The starting design was an 82-residue minibinder against a DUF4864 domain-containing protein from a Verrucomicrobiota bacterium. All structures and binding outcomes here were computed predictions, not measurements.

Target: MCLVYLVRTLLFLVPAWTSNVGLAQLADLAPRPELSPEQVVEYQVTAFQHNDEPQSDAGIERAFRFASPSNREMTGPLAHFVQIVKSPLYSPMLNNRSSSIVGAQVRDDQAKITVKVVAADGRRVIYVFALSKQTEGEFNNCWMTDAVAPLEVKDDNSDQGMTI

Starting design: MSKFASLFAYYDDDDDDGIDGEEIKEILKNAEKMEEKFDEYYEKYIEYLEEKGVPVDEEKMEKFFENNLKLLRSVIEDLKAA

Co-folded model of the target and the binder:
Amino acid sequence: MCLVYLVRTLLFLVPAWTSNVGLAQLADLAPRPELSPEQVVEYQVTAFQHNDEPQSDAGIERAFRFASPSNREMTGPLAHFVQIVKSPLYSPMLNNRSSSIVGAQVRDDQAKITVKVVAADGRRVIYVFALSKQTEGEFNNCWMTDAVAPLEVKDDNSDQGMTI
Amino acid sequence: MSKFASLFAYYDDDDDDGIDGEEIKEILKNAEKMEEKFDEYYEKYIEYLEEKGVPVDEEKMEKFFENNLKLLRSVIEDLKAA
Repeated sequence: MCLVYLVRTLLFLVPAWTSNVGLAQLADLAPRPELSPEQVVEYQVTAFQHNDEPQSDAGIERAFRFASPSNREMTGPLAHFVQIVKSPLYSPMLNNRSSSIVGAQVRDDQAKITVKVVAADGRRVIYVFALSKQTEGEFNNCWMTDAVAPLEVKDDNSDQGMTI
Repeated sequence: MSKFASLFAYYDDDDDDGIDGEEIKEILKNAEKMEEKFDEYYEKYIEYLEEKGVPVDEEKMEKFFENNLKLLRSVIEDLKAA
């Protein structure tokens, strides 16, 4: 048996091993210092896009991992955050058709990331994510989301009990 | 103000591929409308939570909406400076 066959055998094992590493990648959906503020926003919007995979509201839980300690004081615990995101102002992000980052401002430890979202019903909404890089504690040096504000809600023709 | 103060100038490096000046003006107009009606949106949001039977912690929700208003105002100022 020559070294060429050993290398080929290892390549076949590597694809199977990378399938198992896919589970480890789900564990990497958490704040880390190497994530840029843009990546943190992309993870959250992607989590909202796949909100019910593998189970109901799993996407909201994944996104909540990136909520800063100060954000969690206002929006937590998770059960409360779920209701905030399901409200009319934020629910356009859930199971969205598409999203794209259309603006980014990063200065020191502060960032604003502008995202255009096409909701499941076709409405277009523009959100700004405000992030800060944490300077102490469990999330030191991690970019985390402090607030999300809608800038534009289109196709809202009624104010009868709807929250924009 | 640096180029980083503009939320859209970073990605609109020419008129062909990005959000153009007319779109930025429309976004600014809509953001100013949201600021003007912010108290109305806050009240409607609280009504939504009450209709769903969600307990509302008024102090937390006031802070939540104050932070949203501050962010909205900051974005409006950045758009005006662009």

The binder sat on the target through an N-terminal loop and two helices. The loop laid Leu7, Phe8 and Ile19 on the target's strands. The first helix ran past target Pro150 to Lys154 and reached Ser87 and Pro88. From the second helix, Phe64 rested against target Thr75, Ile84 and Tyr90, Leu71 and Val75 covered a hydrophobic patch around target Val128, and Ser74 and Asp78 made polar contacts with target Lys112.

## Position 11, serine

Serine in place of Tyr11 was predicted to be harmless, and the start remained the running best. Neither side chain made lasting contact from this loop position. A backbone hydrogen bond appeared elsewhere, between binder Ala31 and target Leu151, without evident benefit.

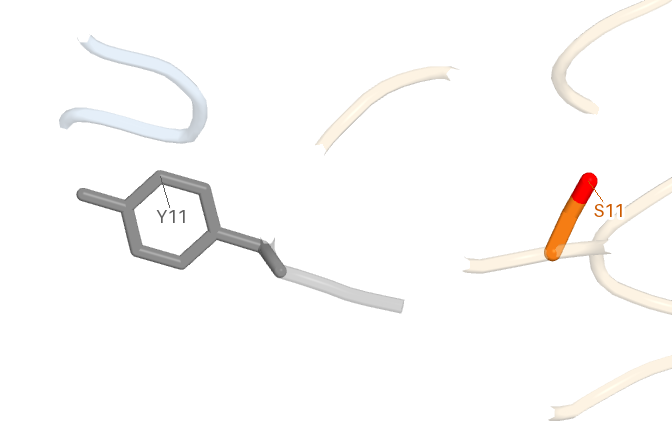
Serine (orange) in place of Tyr11 (gray, old binder overlaid on the new pose), with no target residue (otherwise blue) near enough to draw. Dashes in these pictures mark polar contacts in a single prediction; the text goes by what most predictions agree on, which may be fewer bonds.

## Position 71

Methionine in place of Leu71 was predicted to be harmful and was dropped. Leucine had reached from the second helix to target Lys112, Val128, Ala130 and Ala147 to Ala149. Methionine covered nearly the same surface, trading Lys112 for Phe129, so the compact, branched leucine may simply have fitted better than a longer, flexible chain.

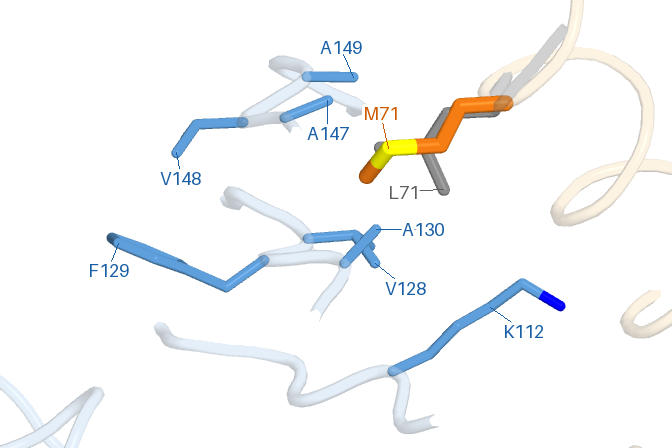
Methionine in place of Leu71, with target Lys112, Val128 to Ala130 and Ala147 to Ala149.

## Position 34

With valine in place of Met34, the prediction was neutral, and methionine stayed. This first-helix position shifted from target Pro150 and Leu151 to Glu152 and Val153. Packing changed elsewhere too, and binder Glu26 lost its salt bridge to target Lys154; gains and losses may have cancelled.

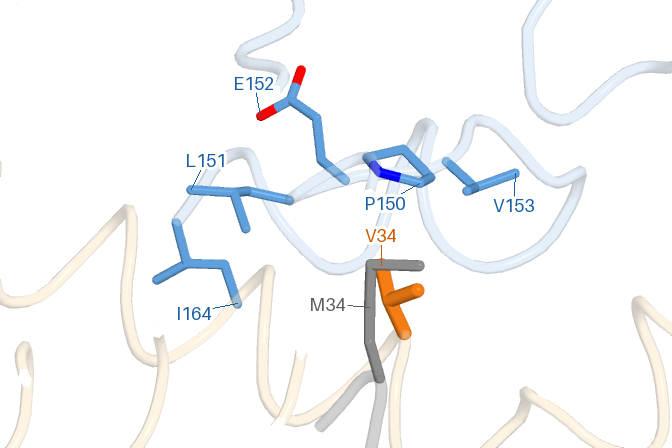
Valine in place of Met34, near target Pro150 to Val153 and Ile164.

## Position 11, leucine

Leucine in place of Tyr11 was predicted to be harmless and was not kept. It only grazed target Val102, where tyrosine had made no lasting contact. Aromatic, small polar and aliphatic side chains had now fared alike, suggesting that this position contributed little.

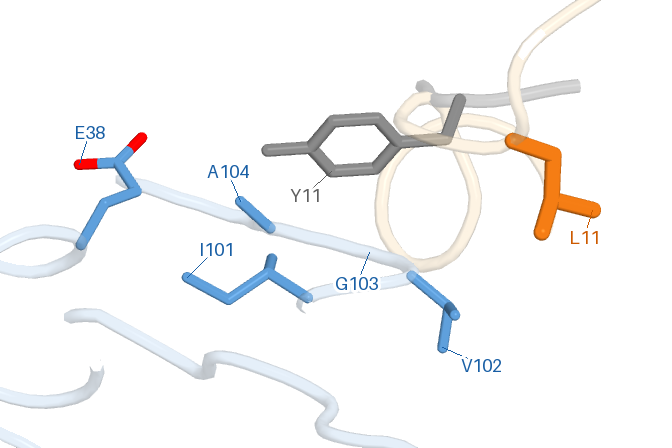
Leucine in place of Tyr11, near target Glu38 and Ile101 to Ala104.

## Position 75

Isoleucine in place of Val75 was predicted to be helpful, and this mutant became the running best. Valine, on the second helix, had touched target Val128 and Leu151; isoleucine touched only Val128 in this model. Its extra carbon may have filled the hydrophobic patch better or reseated the binder. Elsewhere, binder Leu7 gained a backbone hydrogen bond to target Thr114 and binder Ile19 reached target Ile126, although some first-helix contacts were lost.

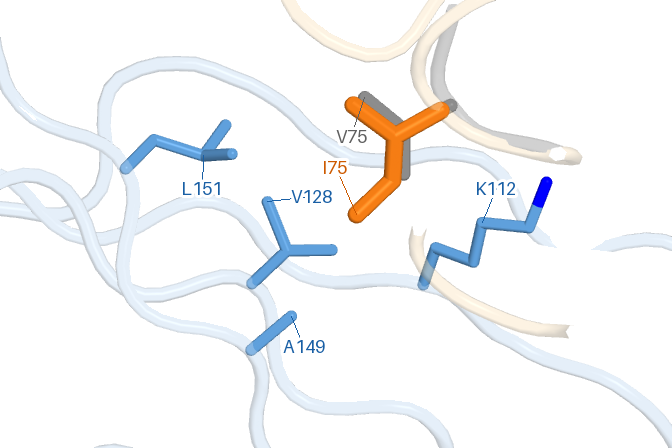
Isoleucine in place of Val75, with target Lys112, Val128, Ala149 and Leu151.

## Positions 22 and 30

Lysine in place of Glu22, together with serine in place of Asn30, was predicted to be harmful, so neither was kept. Both sat on the first helix, where position 22 had no lasting target partner before or after. Asn30 had lain against target Glu152 and hydrogen-bonded to its backbone; the shorter serine kept the bond but lost the packing. That was a plausible cause, though this mutant could not separate the substitutions.

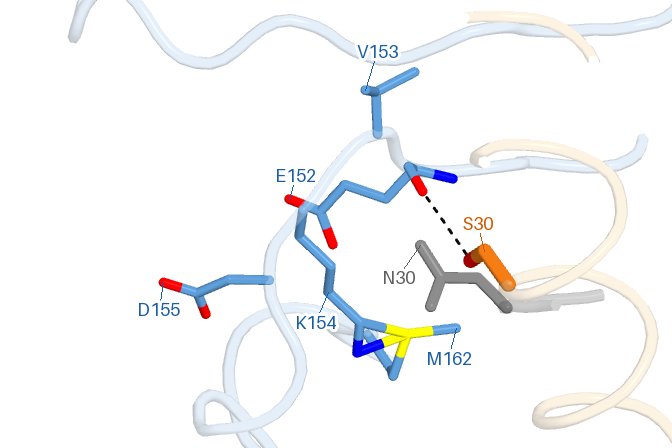
Serine in place of Asn30, with target Glu152 to Asp155 and Met162.

## Position 16

Proline in place of Asp16 came out as harmless in the prediction, leaving the running best unchanged. Aspartate had only brushed target Lys116. With proline, the binder's loop made backbone hydrogen bonds to that lysine, but they brought no clear advantage.

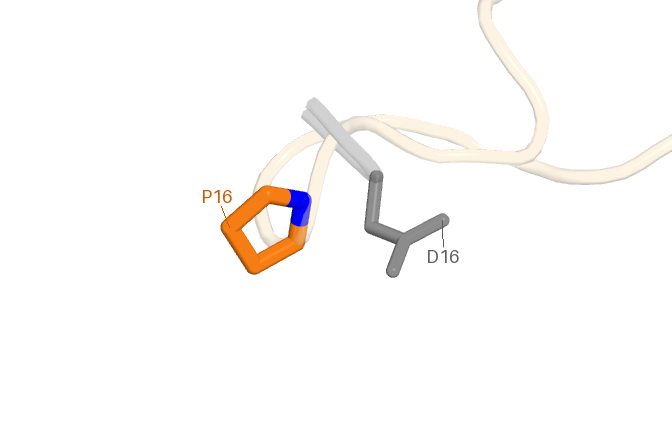
Proline in place of Asp16, with no target residue near enough to draw.

## Positions 45 and 48

A mutant with leucine in place of Tyr45 and phenylalanine in place of Tyr48 was predicted to be helpful, and both first-helix substitutions entered the running best. Tyr45 had leaned on target Ile84 and Ser87, whereas leucine scarcely reached Ser87. Phe48 kept tyrosine's contacts with target Ser87 and Pro88 and, lacking the hydroxyl, rested against Lys86 instead of hydrogen-bonding to its backbone.

Nearby, binder Leu49 settled onto target Gln83 and Ile84, and binder Lys52 onto Gln83. Smaller, less polar side chains may have let this end of the helix sit closer, but neither substitution could be credited alone.

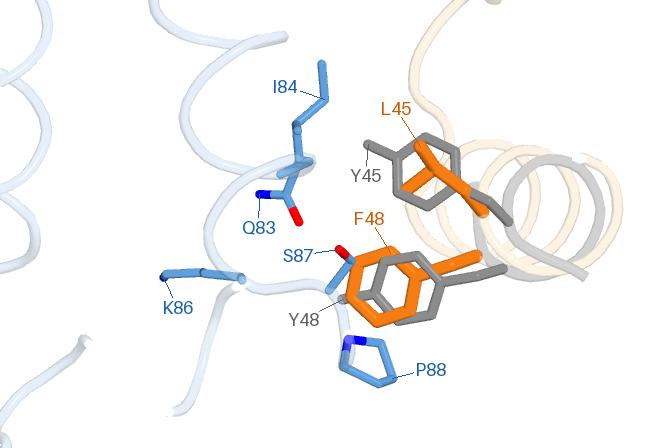
Leucine in place of Tyr45 and phenylalanine in place of Tyr48, with target Gln83, Ile84 and Lys86 to Pro88.

## Positions 4 and 64

Arginine in place of Phe4 and tryptophan in place of Phe64 were jointly predicted to be harmless and were not carried forward. In the loop, arginine gave up only glancing contact with target Ala104 and Val106. On the second helix, tryptophan retained target Met74 and Tyr90 and exchanged Thr75 for Leu89, suggesting room for a larger ring.

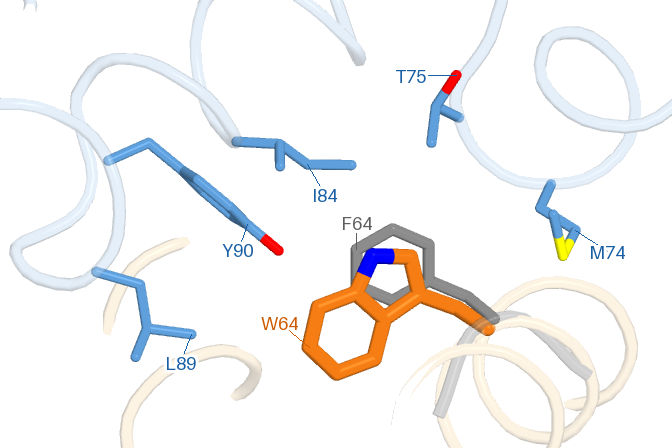
Tryptophan in place of Phe64, with target Met74, Thr75, Ile84, Leu89 and Tyr90.

## Position 22

On its own, lysine in place of Glu22 was predicted to be neutral, and the running best stood. Neither residue engaged the target. This pointed to serine at position 30 as the likelier cause of the earlier pair's setback, although the running best had changed in between.

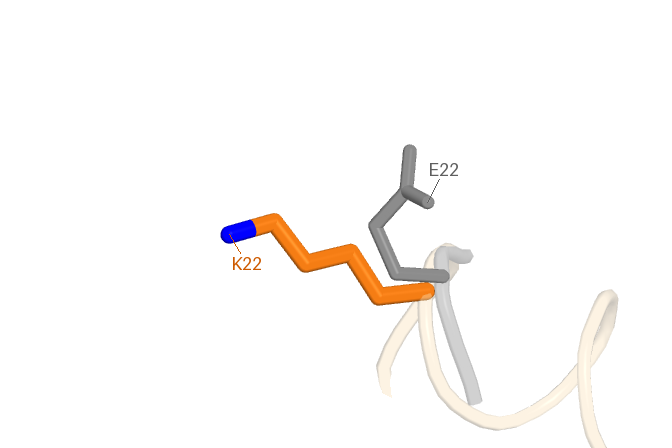
Lysine in place of Glu22, with no target residue within drawing distance.

## Position 19

Phenylalanine in place of Ile19 made no appreciable predicted difference and was set aside. Isoleucine had touched target Val102, and the ring extended from the loop to Thr114, Lys116 and Ile126 as well. Broader contact alone did not make a better design.

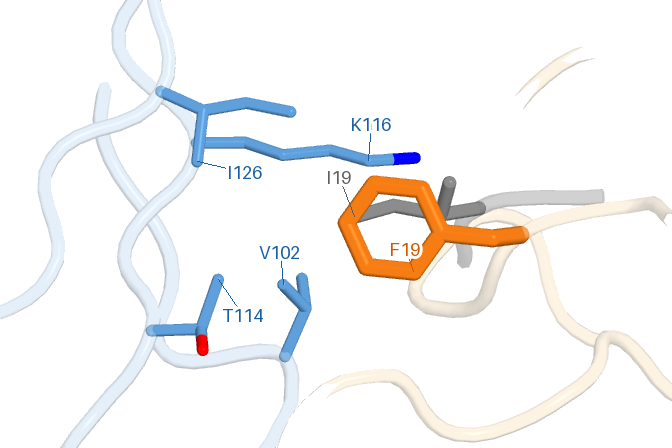
Phenylalanine in place of Ile19, with target Val102, Thr114, Lys116 and Ile126.

## Position 27

Leucine in place of Ile27 was predicted to be harmless; isoleucine stayed. This first-helix side chain moved from target Leu151 to Ile126, apparently an even trade of hydrophobic partners.

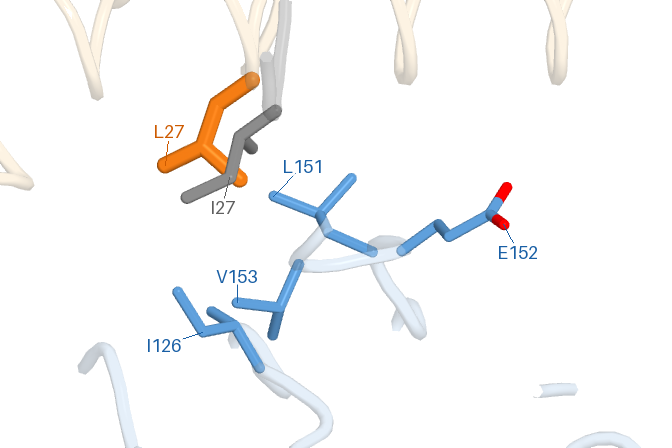
Leucine in place of Ile27, with target Ile126 and Leu151 to Val153.

## Positions 8 and 48

Tyrosine in place of Phe8, combined with methionine in place of Phe48, was predicted to be severely harmful and was discarded. Phe8 had lain on target Thr114 and Leu151, but tyrosine held no lasting contact, perhaps because its hydroxyl was costly to bury. Methionine kept target Ser87 but lost Lys86 and Pro88, which the flat ring had spanned. Neighbouring binder residues Leu7 and Leu49 also lost packing. Separate parts of the interface had thus loosened together, and the blame could not be divided.

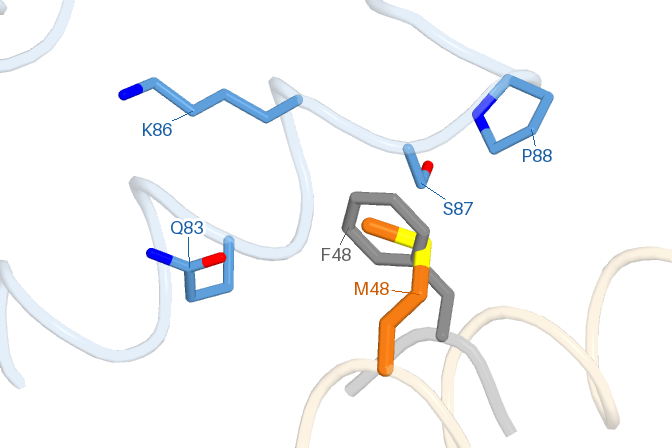
Methionine in place of Phe48, with target Gln83 and Lys86 to Pro88.

## Position 54

The prediction for glutamine in place of Val54 was neutral, so valine remained. From the loop between the helices, glutamine preserved valine's contacts with target His80 and Gln83 and added a hydrogen bond to the His80 backbone. That bond may only have repaid the cost of taking the amide out of water.

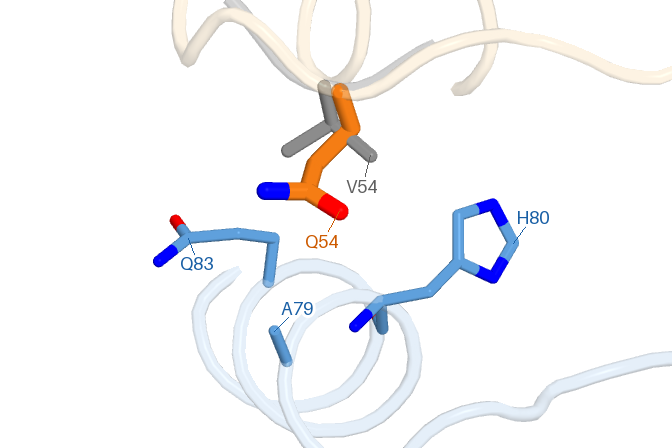
Glutamine in place of Val54, with target Ala79, His80 and Gln83.

## Position 26

Serine in place of Glu26 was predicted to be harmless and was not adopted. On the first helix, glutamate had lain against target Lys154 but close to the like-charged Asp155. Serine hardly reached Lys154, so lost packing and relieved repulsion may have balanced.

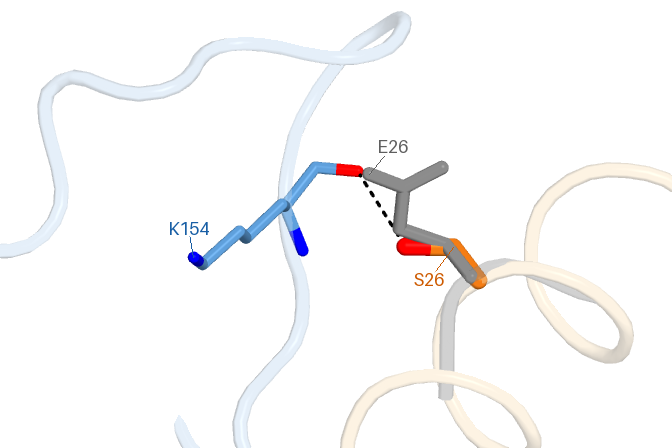
Serine in place of Glu26, beside target Lys154.

The overall best design carried isoleucine in place of Val75, leucine in place of Tyr45 and phenylalanine in place of Tyr48. It was predicted to be far better than the start, with a confidently modelled interface.

Final design: MSKFASLFAYYDDDDDDGIDGEEIKEILKNAEKMEEKFDEYYEKLIEFLEEKGVPVDEEKMEKFFENNLKLLRSIIEDLKAA

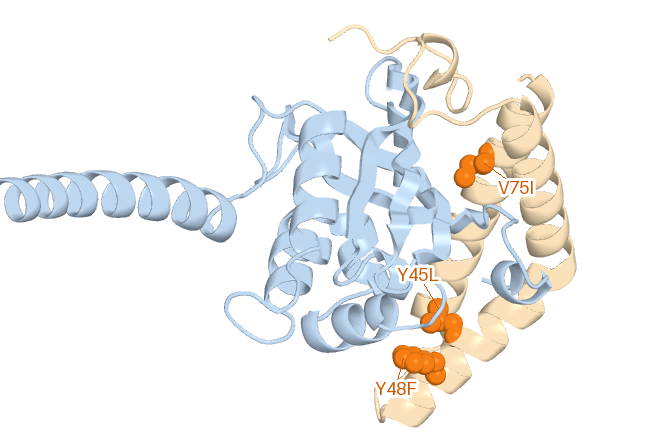
The final complex, with the target pale blue, the binder pale orange and side chains that differ from the start as orange spheres.

The predictions favored branched hydrophobic side chains over the target's strands around Val128 and Ala149: leucine rather than methionine at binder position 71, and isoleucine rather than valine at 75. Along target Gln83 to Pro88, they favored binder Leu45 with Phe48 over the pair of tyrosines. Binder Phe8 on target Thr114 and Leu151, an aromatic ring at position 64 against target Met74 and Tyr90, and binder Asn30 on target Glu152 also carried the modelled interface. Binder Leu7, Ser74 and Asp78 met target Lys112, though none was varied.

Extra contacts at binder positions 16, 19 and 54 earned no clear predicted gain, and positions 11, 22, 26, 27 and 34 tolerated what was tried. Besides methionine at 71, the predictions argued against shortening Asn30 to serine, by inference, and most strongly against replacing Phe8 and Phe48 together with tyrosine and methionine.